Binding a helix and a strand edge on a clostridial polyketide cyclase

A binder at this site has to satisfy two kinds of chemistry at once. The target, a polyketide cyclase from Clostridia, presents a strand whose backbone can accept a hydrogen-bonding partner, next to a helix that mixes charged, polar and greasy side chains. A 72-residue minibinder must cover both without stranding polar groups away from water. All structures and effects on binding described here come from computation, and none has been measured in the laboratory.

Target sequence: MTPKQYFRQMHSLLISLDFVEDFQIREVSATEDFGYQRLRLNLVGGNMVEMFEYVVREHGRLSTLNYSFHLQAADGTLIKRWDNAPHYPWLKNFPHHLHDGMRNQVLPSVAMTGRKFLKELKRIHGR

Starting binder sequence: MRRIFYRRFKNFSVTIEFYVDKNGKAGYKFVLRFPGGRTLTIYYDPSSPYSSKFLLEHIKYLIEVVEEAEKR

Computed backbone of the complex, before any changes:
Amino acid sequence: MTPKQYFRQMHSLLISLDFVEDFQIREVSATEDFGYQRLRLNLVGGNMVEMFEYVVREHGRLSTLNYSFHLQAADGTLIKRWDNAPHYPWLKNFPHHLHDGMRNQVLPSVAMTGRKFLKELKRIHGR
Amino acid sequence: MRRIFYRRFKNFSVTIEFYVDKNGKAGYKFVLRFPGGRTLTIYYDPSSPYSSKFLLEHIKYLIEVVEEAEKR
């Protein structure tokens, strides 16, 4: 799977998520070997999402190197953000972490992908 | 809003419409309409180089995205 195919599959998945009112493709760029995208989503109920994902293809395998998946309320209050910026070296699974806005905490996280994040959005917002 | 494109797919219809943002910049958006009344808007940032000269490429891409979504 190439980066371009991965991003197209994600855009197609967004069409199927009935809690998504709109999405904006702010950036998308891909070669055969790497790519990145930035998306903004507005959800039914007023929550807003920003997604950034940088992917690389090595030896036929696609993996996510850098990401930020941000979910907030309409008033701008953070609900959750998964990212792997290397700011918390003491956490398990460094550099991956979750900002829990409701508890004002930074927690360990598994490595995330755009696909895993959309599954989590569906779990939270699914109708 | 002025429509510049219409196509019906198996599970929804798509229009492309011009719009002007709050800063006065023109852009376009894809509006998908589903049988149950749901709508979905897909748009590019109007400050992007996605001007009229890239419009055909964006239409072709979004048709591919929509066709893939119908397989789900």

In the starting model, the binder's fourth strand pairs with the target's backbone, Thr41 with Glu21 and Phe23, and Tyr43 with Phe23 and Ile25. Binder residues Leu32, Leu40, Ile42 and Ala69 gather around the target's Ile15, while the binder's Arg38 hydrogen-bonds to the backbone nearby. From the binder's helix, Tyr61 rests on the target's Arg8 and His11, and Glu64 and Glu68 form salt bridges with Arg8. Each variant is made from the running best and compared with it.

With D45Y/E68M, predicted binding is stronger. The binder's Asp45, in the loop after the pairing strand, only grazes the target, whereas Tyr45 makes a backbone hydrogen bond with Ile25 and lies against Arg26. Met68 gives up the salt bridge to the target's Arg8 but still packs against Arg8 and Gln9. The longer strand pairing may outweigh the lost charge pair, although the two swaps cannot be judged separately. This variant becomes the running best.

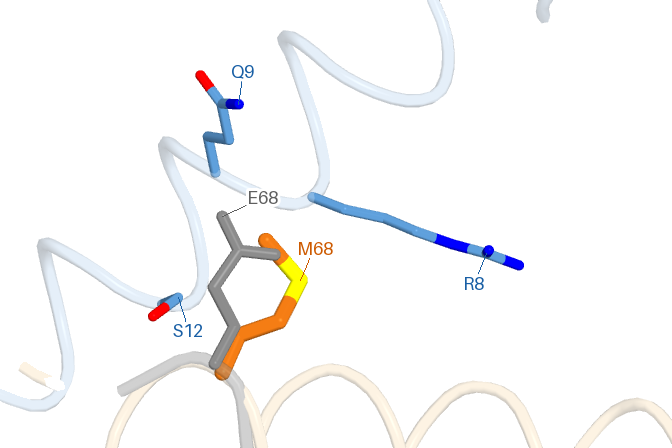
E68M beside the target's Arg8, Gln9 and Ser12, with the old side chain in gray, the new one in orange and target residues in blue. Each close-up shows one of several predicted models, with close polar atoms joined by dashes; the discussion ignores those that don't recur across predictions.

Y45N/A69E is predicted to bind far more weakly. The model cannot place this binder reliably, so its new contacts are unknown. Asn45 removes the ring that covers the target's Arg26, and Glu69 puts a charge where a methyl group meets Ser12 and Ile15. Either could be costly, and neither is kept.

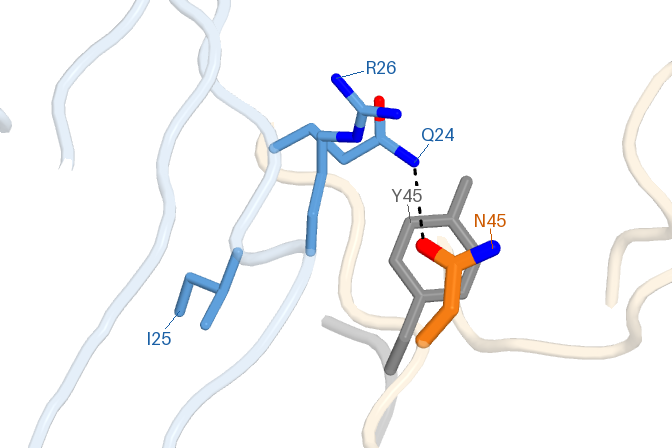
Y45N with the target's Gln24, Ile25 and Arg26.

Computed binding goes down sharply with L32D/T41S. Leu32, on the binder's third strand, packs against the target's Ile15, which Asp32 hardly reaches. Ser41 keeps the backbone bond to Phe23 but loses that to Glu21. A carboxylate probably suits this greasy patch poorly, and serine favors strands less than threonine does. The running best stands.

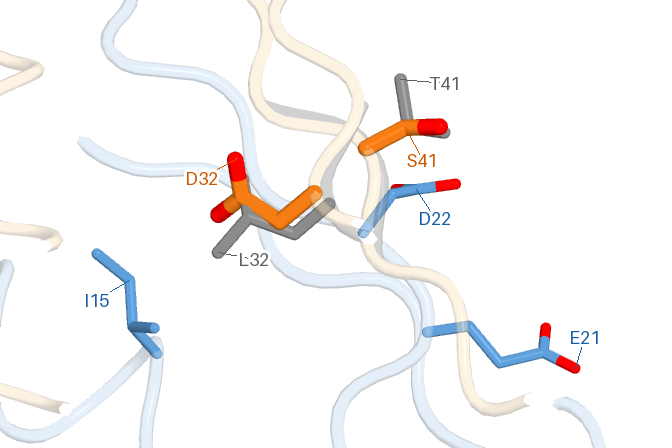
T41S and L32D near the target's Ile15, Glu21 and Asp22.

The variant I42V/S47Q is predicted to bind more tightly and is carried forward. Val42, in the pairing strand, lets go of the target's Ile15 but stays on Phe23 and Ile25, and the binder's Met68 gains contact with Ser12. Loop position 47 has no lasting contact as either serine or glutamine. Valine keeps the branched, strand-favoring shape of isoleucine, but the contacts do not clearly explain the gain.

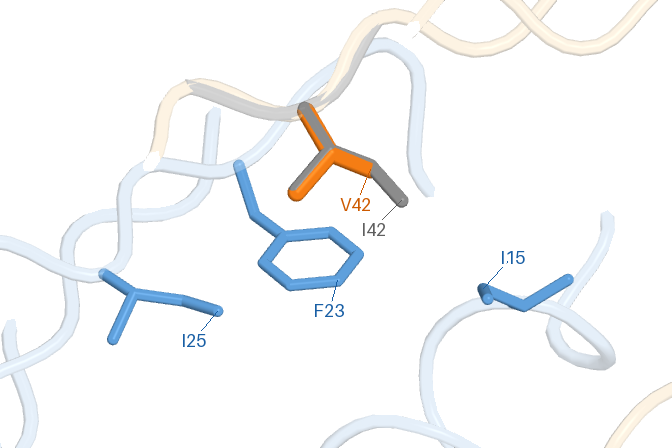
I42V among the target's Ile15, Phe23 and Ile25.

For L40F/A69L, predicted binding is much weaker. Phe40 keeps the leucine's contacts with the target's Ile15, Val20, Asp22 and Phe23 and adds Glu21. Leu69 reaches Ile15 and Ser16 but loses the alanine's packing and backbone hydrogen bond with Ser12. The binder's Leu32 also comes off Ile15, and its Arg38 off Asp18. The added bulk may push a snug cluster apart, and both swaps are discarded.

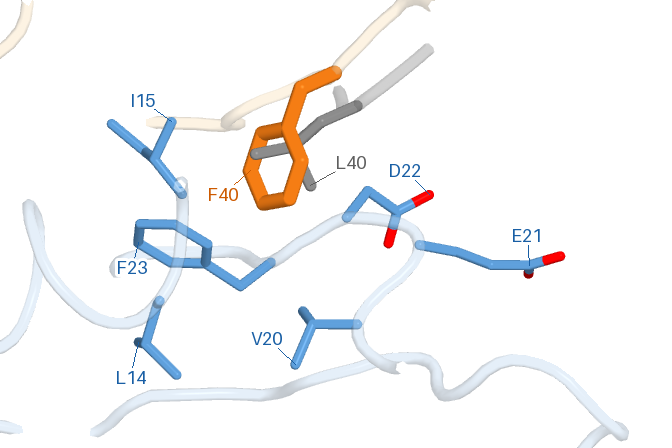
L40F with the target's Ile15, Val20, Glu21, Asp22 and Phe23.

Y45E/L55V likewise sends computed binding far down and is dropped. Glu45 merely brushes the target's Gln24, with neither the backbone bond to Ile25 nor the packing on Arg26, and it forms no salt bridge with that arginine. Helix position 55 stays clear of the target. Taken with the aspartate and asparagine versions, this suggests that a ring serves position 45 better than a smaller polar group.

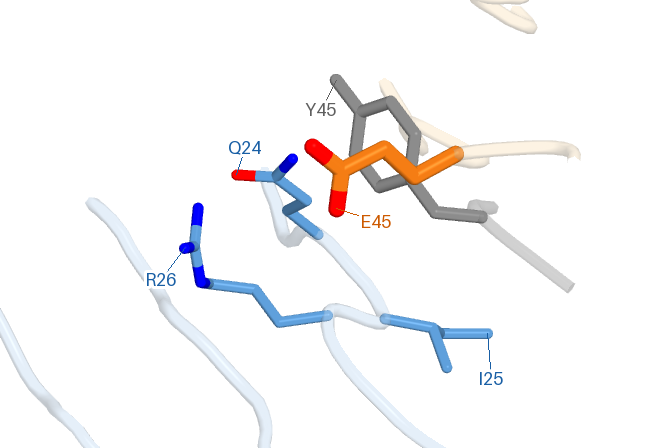
Y45E alongside the target's Gln24, Ile25 and Arg26.

Y43R/A69E is expected to bind much more weakly, and no trustworthy complex emerges. The binder's Tyr43 pairs with the target's backbone and covers Gln24, a role that a flexible, charged arginine may fill poorly. Glu69 again brings a charge toward the target's Ile15, so the loss cannot be assigned to either swap. The running best is unchanged.

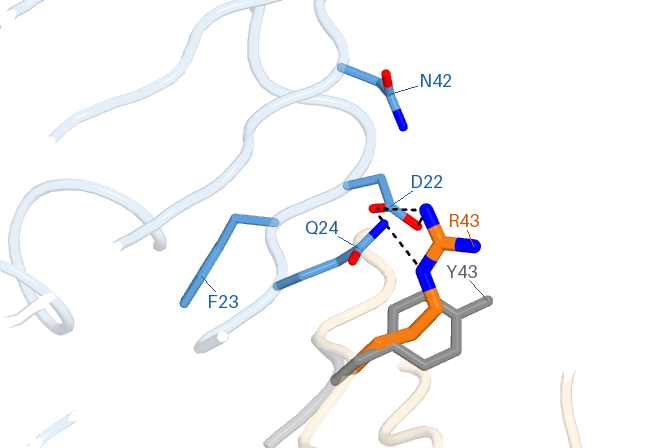
Y43R near the target's Asp22, Phe23, Gln24 and Asn42.

Predicted binding is far weaker for L32R/E64P, which also lacks a dependable model and is set aside. Arginine, like aspartate earlier, replaces a greasy partner of the target's Ile15 with a charge. Proline at 64 cannot form the salt bridge to Arg8 and, lacking a backbone NH, is likely to distort the binder's helix.

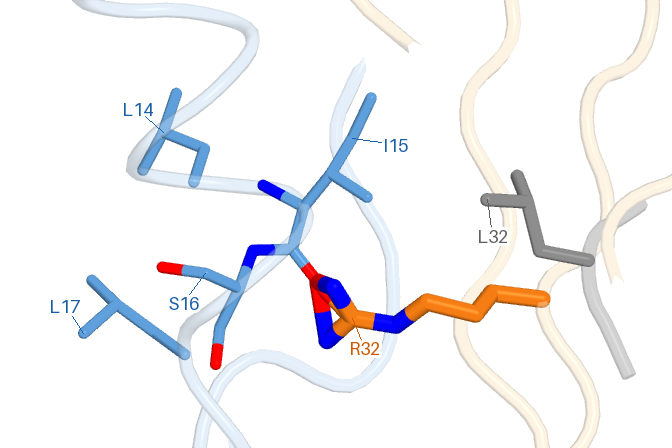
L32R beside the target's Leu14, Ile15, Ser16 and Leu17.

Y43V/Y61T brings a steep fall in computed binding and is not retained. Its position on the target is uncertain, but both swaps trade a broad ring for a short branched side chain. The binder probably loses cover over the target's Gln24 on the strand and over Lys4 and His11 on the helix, along with Tyr61's hydrogen bond to His11.

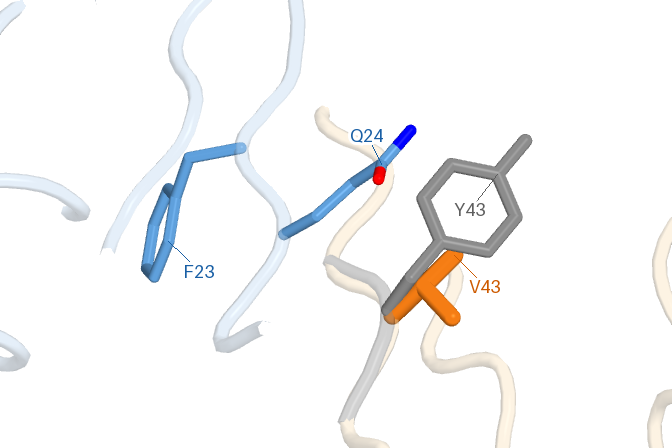
Y43V with the target's Phe23 and Gln24.

With F34I/V66A, predicted binding is weaker, and the running best stays. Phe34, on the binder's third strand, only skims the target's Ile15, and Ile34 has no stable contact. Position 66 has none before or after, though the neighboring Val65 loses its packing on the target's Arg8. These small changes explain little, and the smaller side chains may instead loosen the binder's own core.

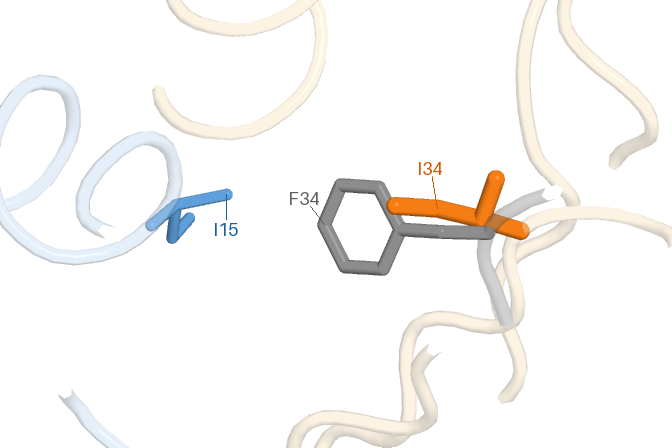
F34I and the target's Ile15.

Y61E/L62V is predicted to bind far more weakly and is abandoned. Glu61 forms salt bridges with the target's Lys4 and Arg8, but gives up the tyrosine's packing on Lys4 and His11 and its hydrogen bond to His11. Position 62 makes no lasting target contact in either form. Charge pairs exposed to water often contribute little, and here they apparently cannot replace an aromatic surface.

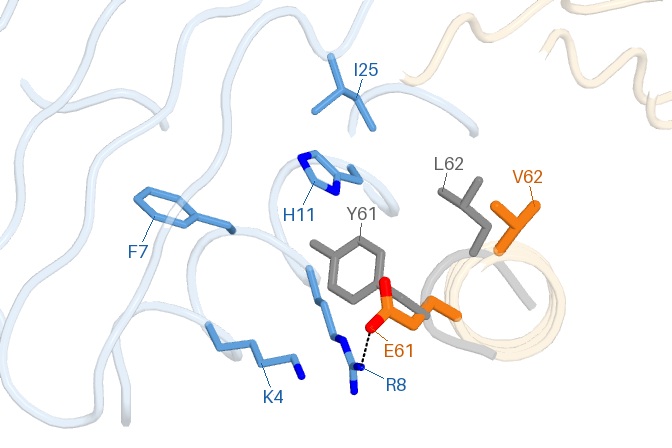
Y61E and L62V with the target's Lys4, Phe7, Arg8, His11 and Ile25.

Computed binding goes down heavily for Y61S/V65L, which is also rejected. Without a credible complex, only the former contacts offer guidance. Serine is probably too short to span the target's Lys4 and His11, and leucine may crowd the place where the binder's Val65 sits against Arg8, His11 and Ser12.

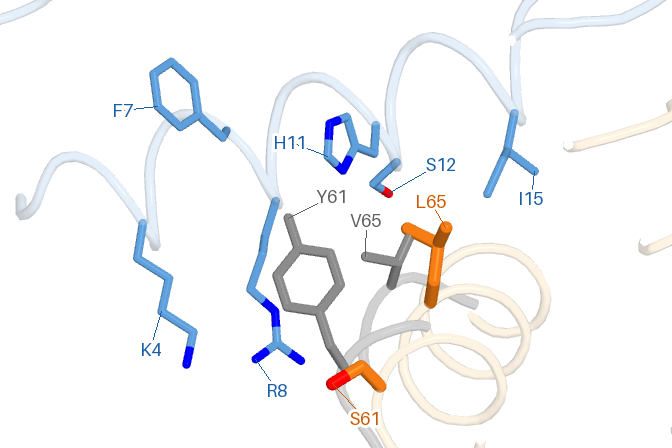
V65L and Y61S facing the target's Lys4, Phe7, Arg8, His11, Ser12 and Ile15.

Y61W/V66L is predicted to bind more tightly and takes over as the running best. Trp61 keeps the packing on the target's Lys4 and His11 and the hydrogen bond to His11, while extending onto Phe7, Arg8 and Val28. Leu66 just reaches Ile15, and the binder's Glu64 now packs against Arg8. The larger ring plausibly drives the gain, consistent with the losses whenever the ring at 61 is removed, though Leu66 may contribute.

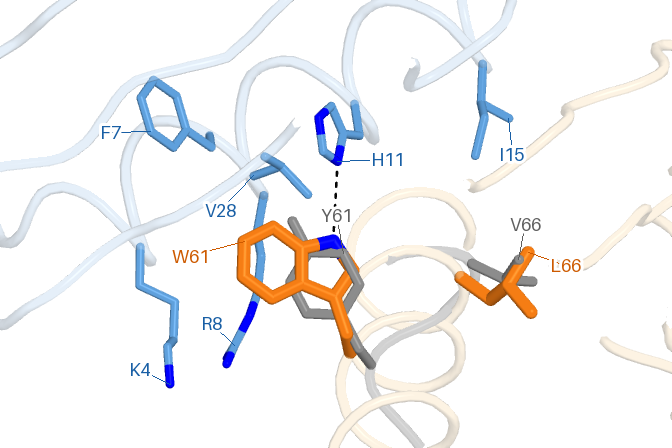
Y61W and V66L against the target's Lys4, Phe7, Arg8, His11, Ile15 and Val28.

For T41Y/R72L, predicted binding is weaker, so neither swap is adopted. Tyr41 adds a backbone bond to the target's Glu21, which Thr41 lacks in the running best. At the binder's tip, Leu72 packs on Ser12 and Ser16 but loses the arginine's hydrogen bond to Ser12 and contact with Leu13. The binder's Val42 also leaves Ile25, and Trp61 loses its bond to His11. These losses seem to outweigh hydrogen bonds gained elsewhere.

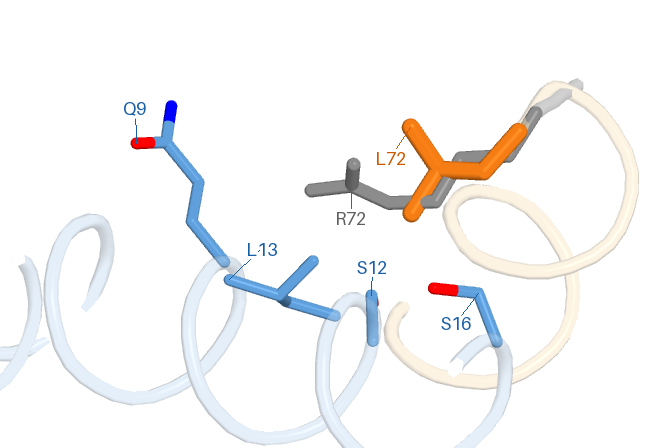
R72L near the target's Gln9, Ser12, Leu13 and Ser16.

T41Y/Y44F is predicted to bind much more weakly and is passed over. Tyr41 again bonds to the target's Glu21 as the binder's Val42 parts from Ile25. Phe44, in the same strand, stays on Ile25 and adds Val28. The missing hydroxyl has no evident target partner, so the contacts leave the size of the loss unexplained.

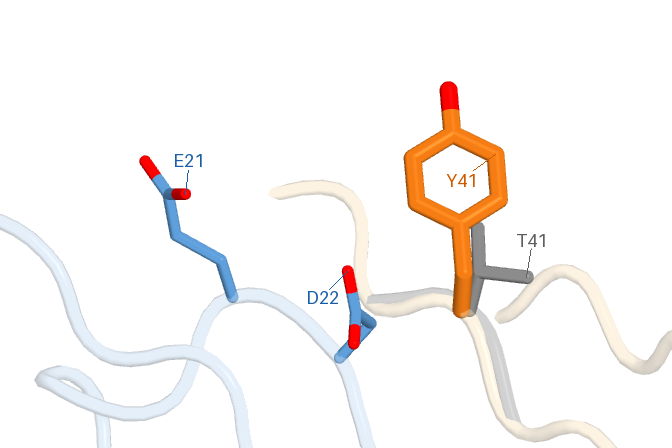
T41Y beside the target's Glu21 and Asp22.

Computed binding goes down with Y44W/E64Q, leaving the running best in place. Trp44 adds the target's Val28 to the existing contact with Ile25, while Gln64 still packs on Arg8 but holds it by a hydrogen bond instead of a salt bridge. The lost charge may matter, although reaching Val28 from position 44 brings no net benefit with either new ring.

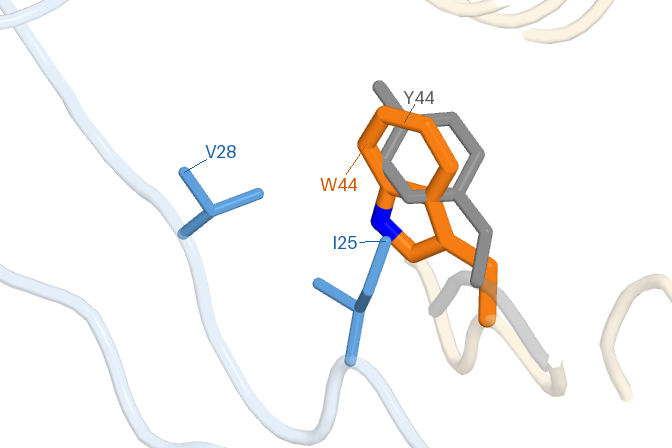
Y44W with the target's Ile25 and Val28.

With T41Y/F54T, predicted binding is far weaker, and the variant is not kept. Binder position 54 has no steady hold on the target either way, so losing its ring may affect the fold. Tyr41 once more gains the bond to the target's Glu21 while the binder's Val42 loses Ile25. This recurring trade suggests that tyrosine shifts the strand unfavorably, though it is never tested alone.

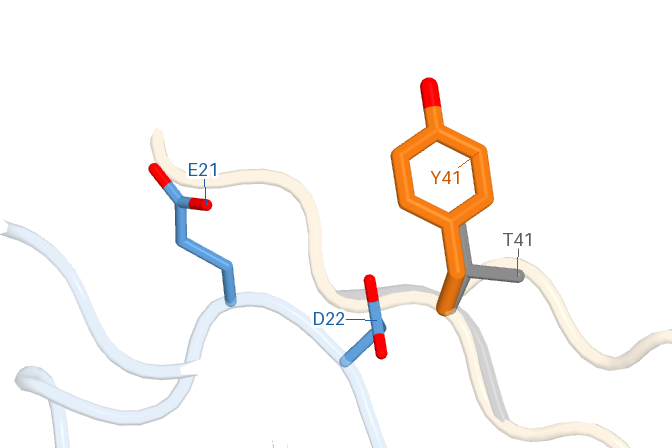
T41Y and the target's Glu21 and Asp22.

The best design overall is therefore the Y61W/V66L variant, which differs from the start by I42V/D45Y/S47Q/Y61W/V66L/E68M. Its predicted binding is much stronger than that of the starting design, and its interface is modelled with confidence.

Final binder sequence: MRRIFYRRFKNFSVTIEFYVDKNGKAGYKFVLRFPGGRTLTVYYYPQSPYSSKFLLEHIKWLIEVLEMAEKR

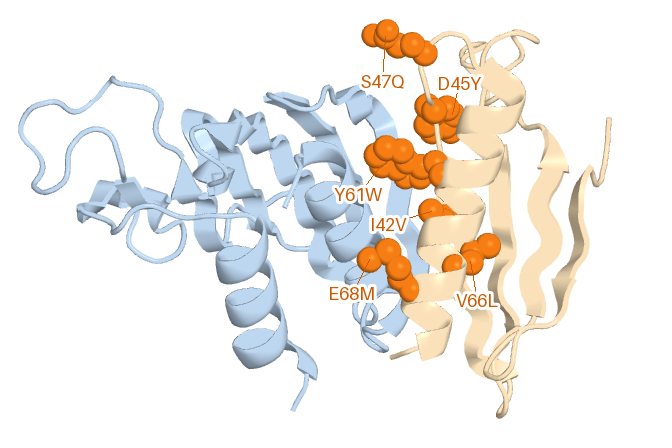
The whole final complex, with the target in pale blue, the binder in pale orange and the side chains that differ from the start as orange spheres.

The predictions favor a binder that pairs with the target's backbone at Phe23 and Ile25, using threonine at 41, valine at 42 and tyrosines at 43, 44 and 45. Around the target's Ile15, they favor leucines at binder positions 32 and 40 and a small alanine at 69. Against the target's helix, they favor a large aromatic at 61, with tryptophan the best tried, supported by Glu64, Val65, Met68 and Arg72. Because swaps always come in pairs, each preference remains an inference. On that evidence, a design should avoid charges beside Ile15, extra bulk at 40, 41 and 69, proline within the binder's helix, and the loss of rings at 43, 45 or 61, even in exchange for salt bridges.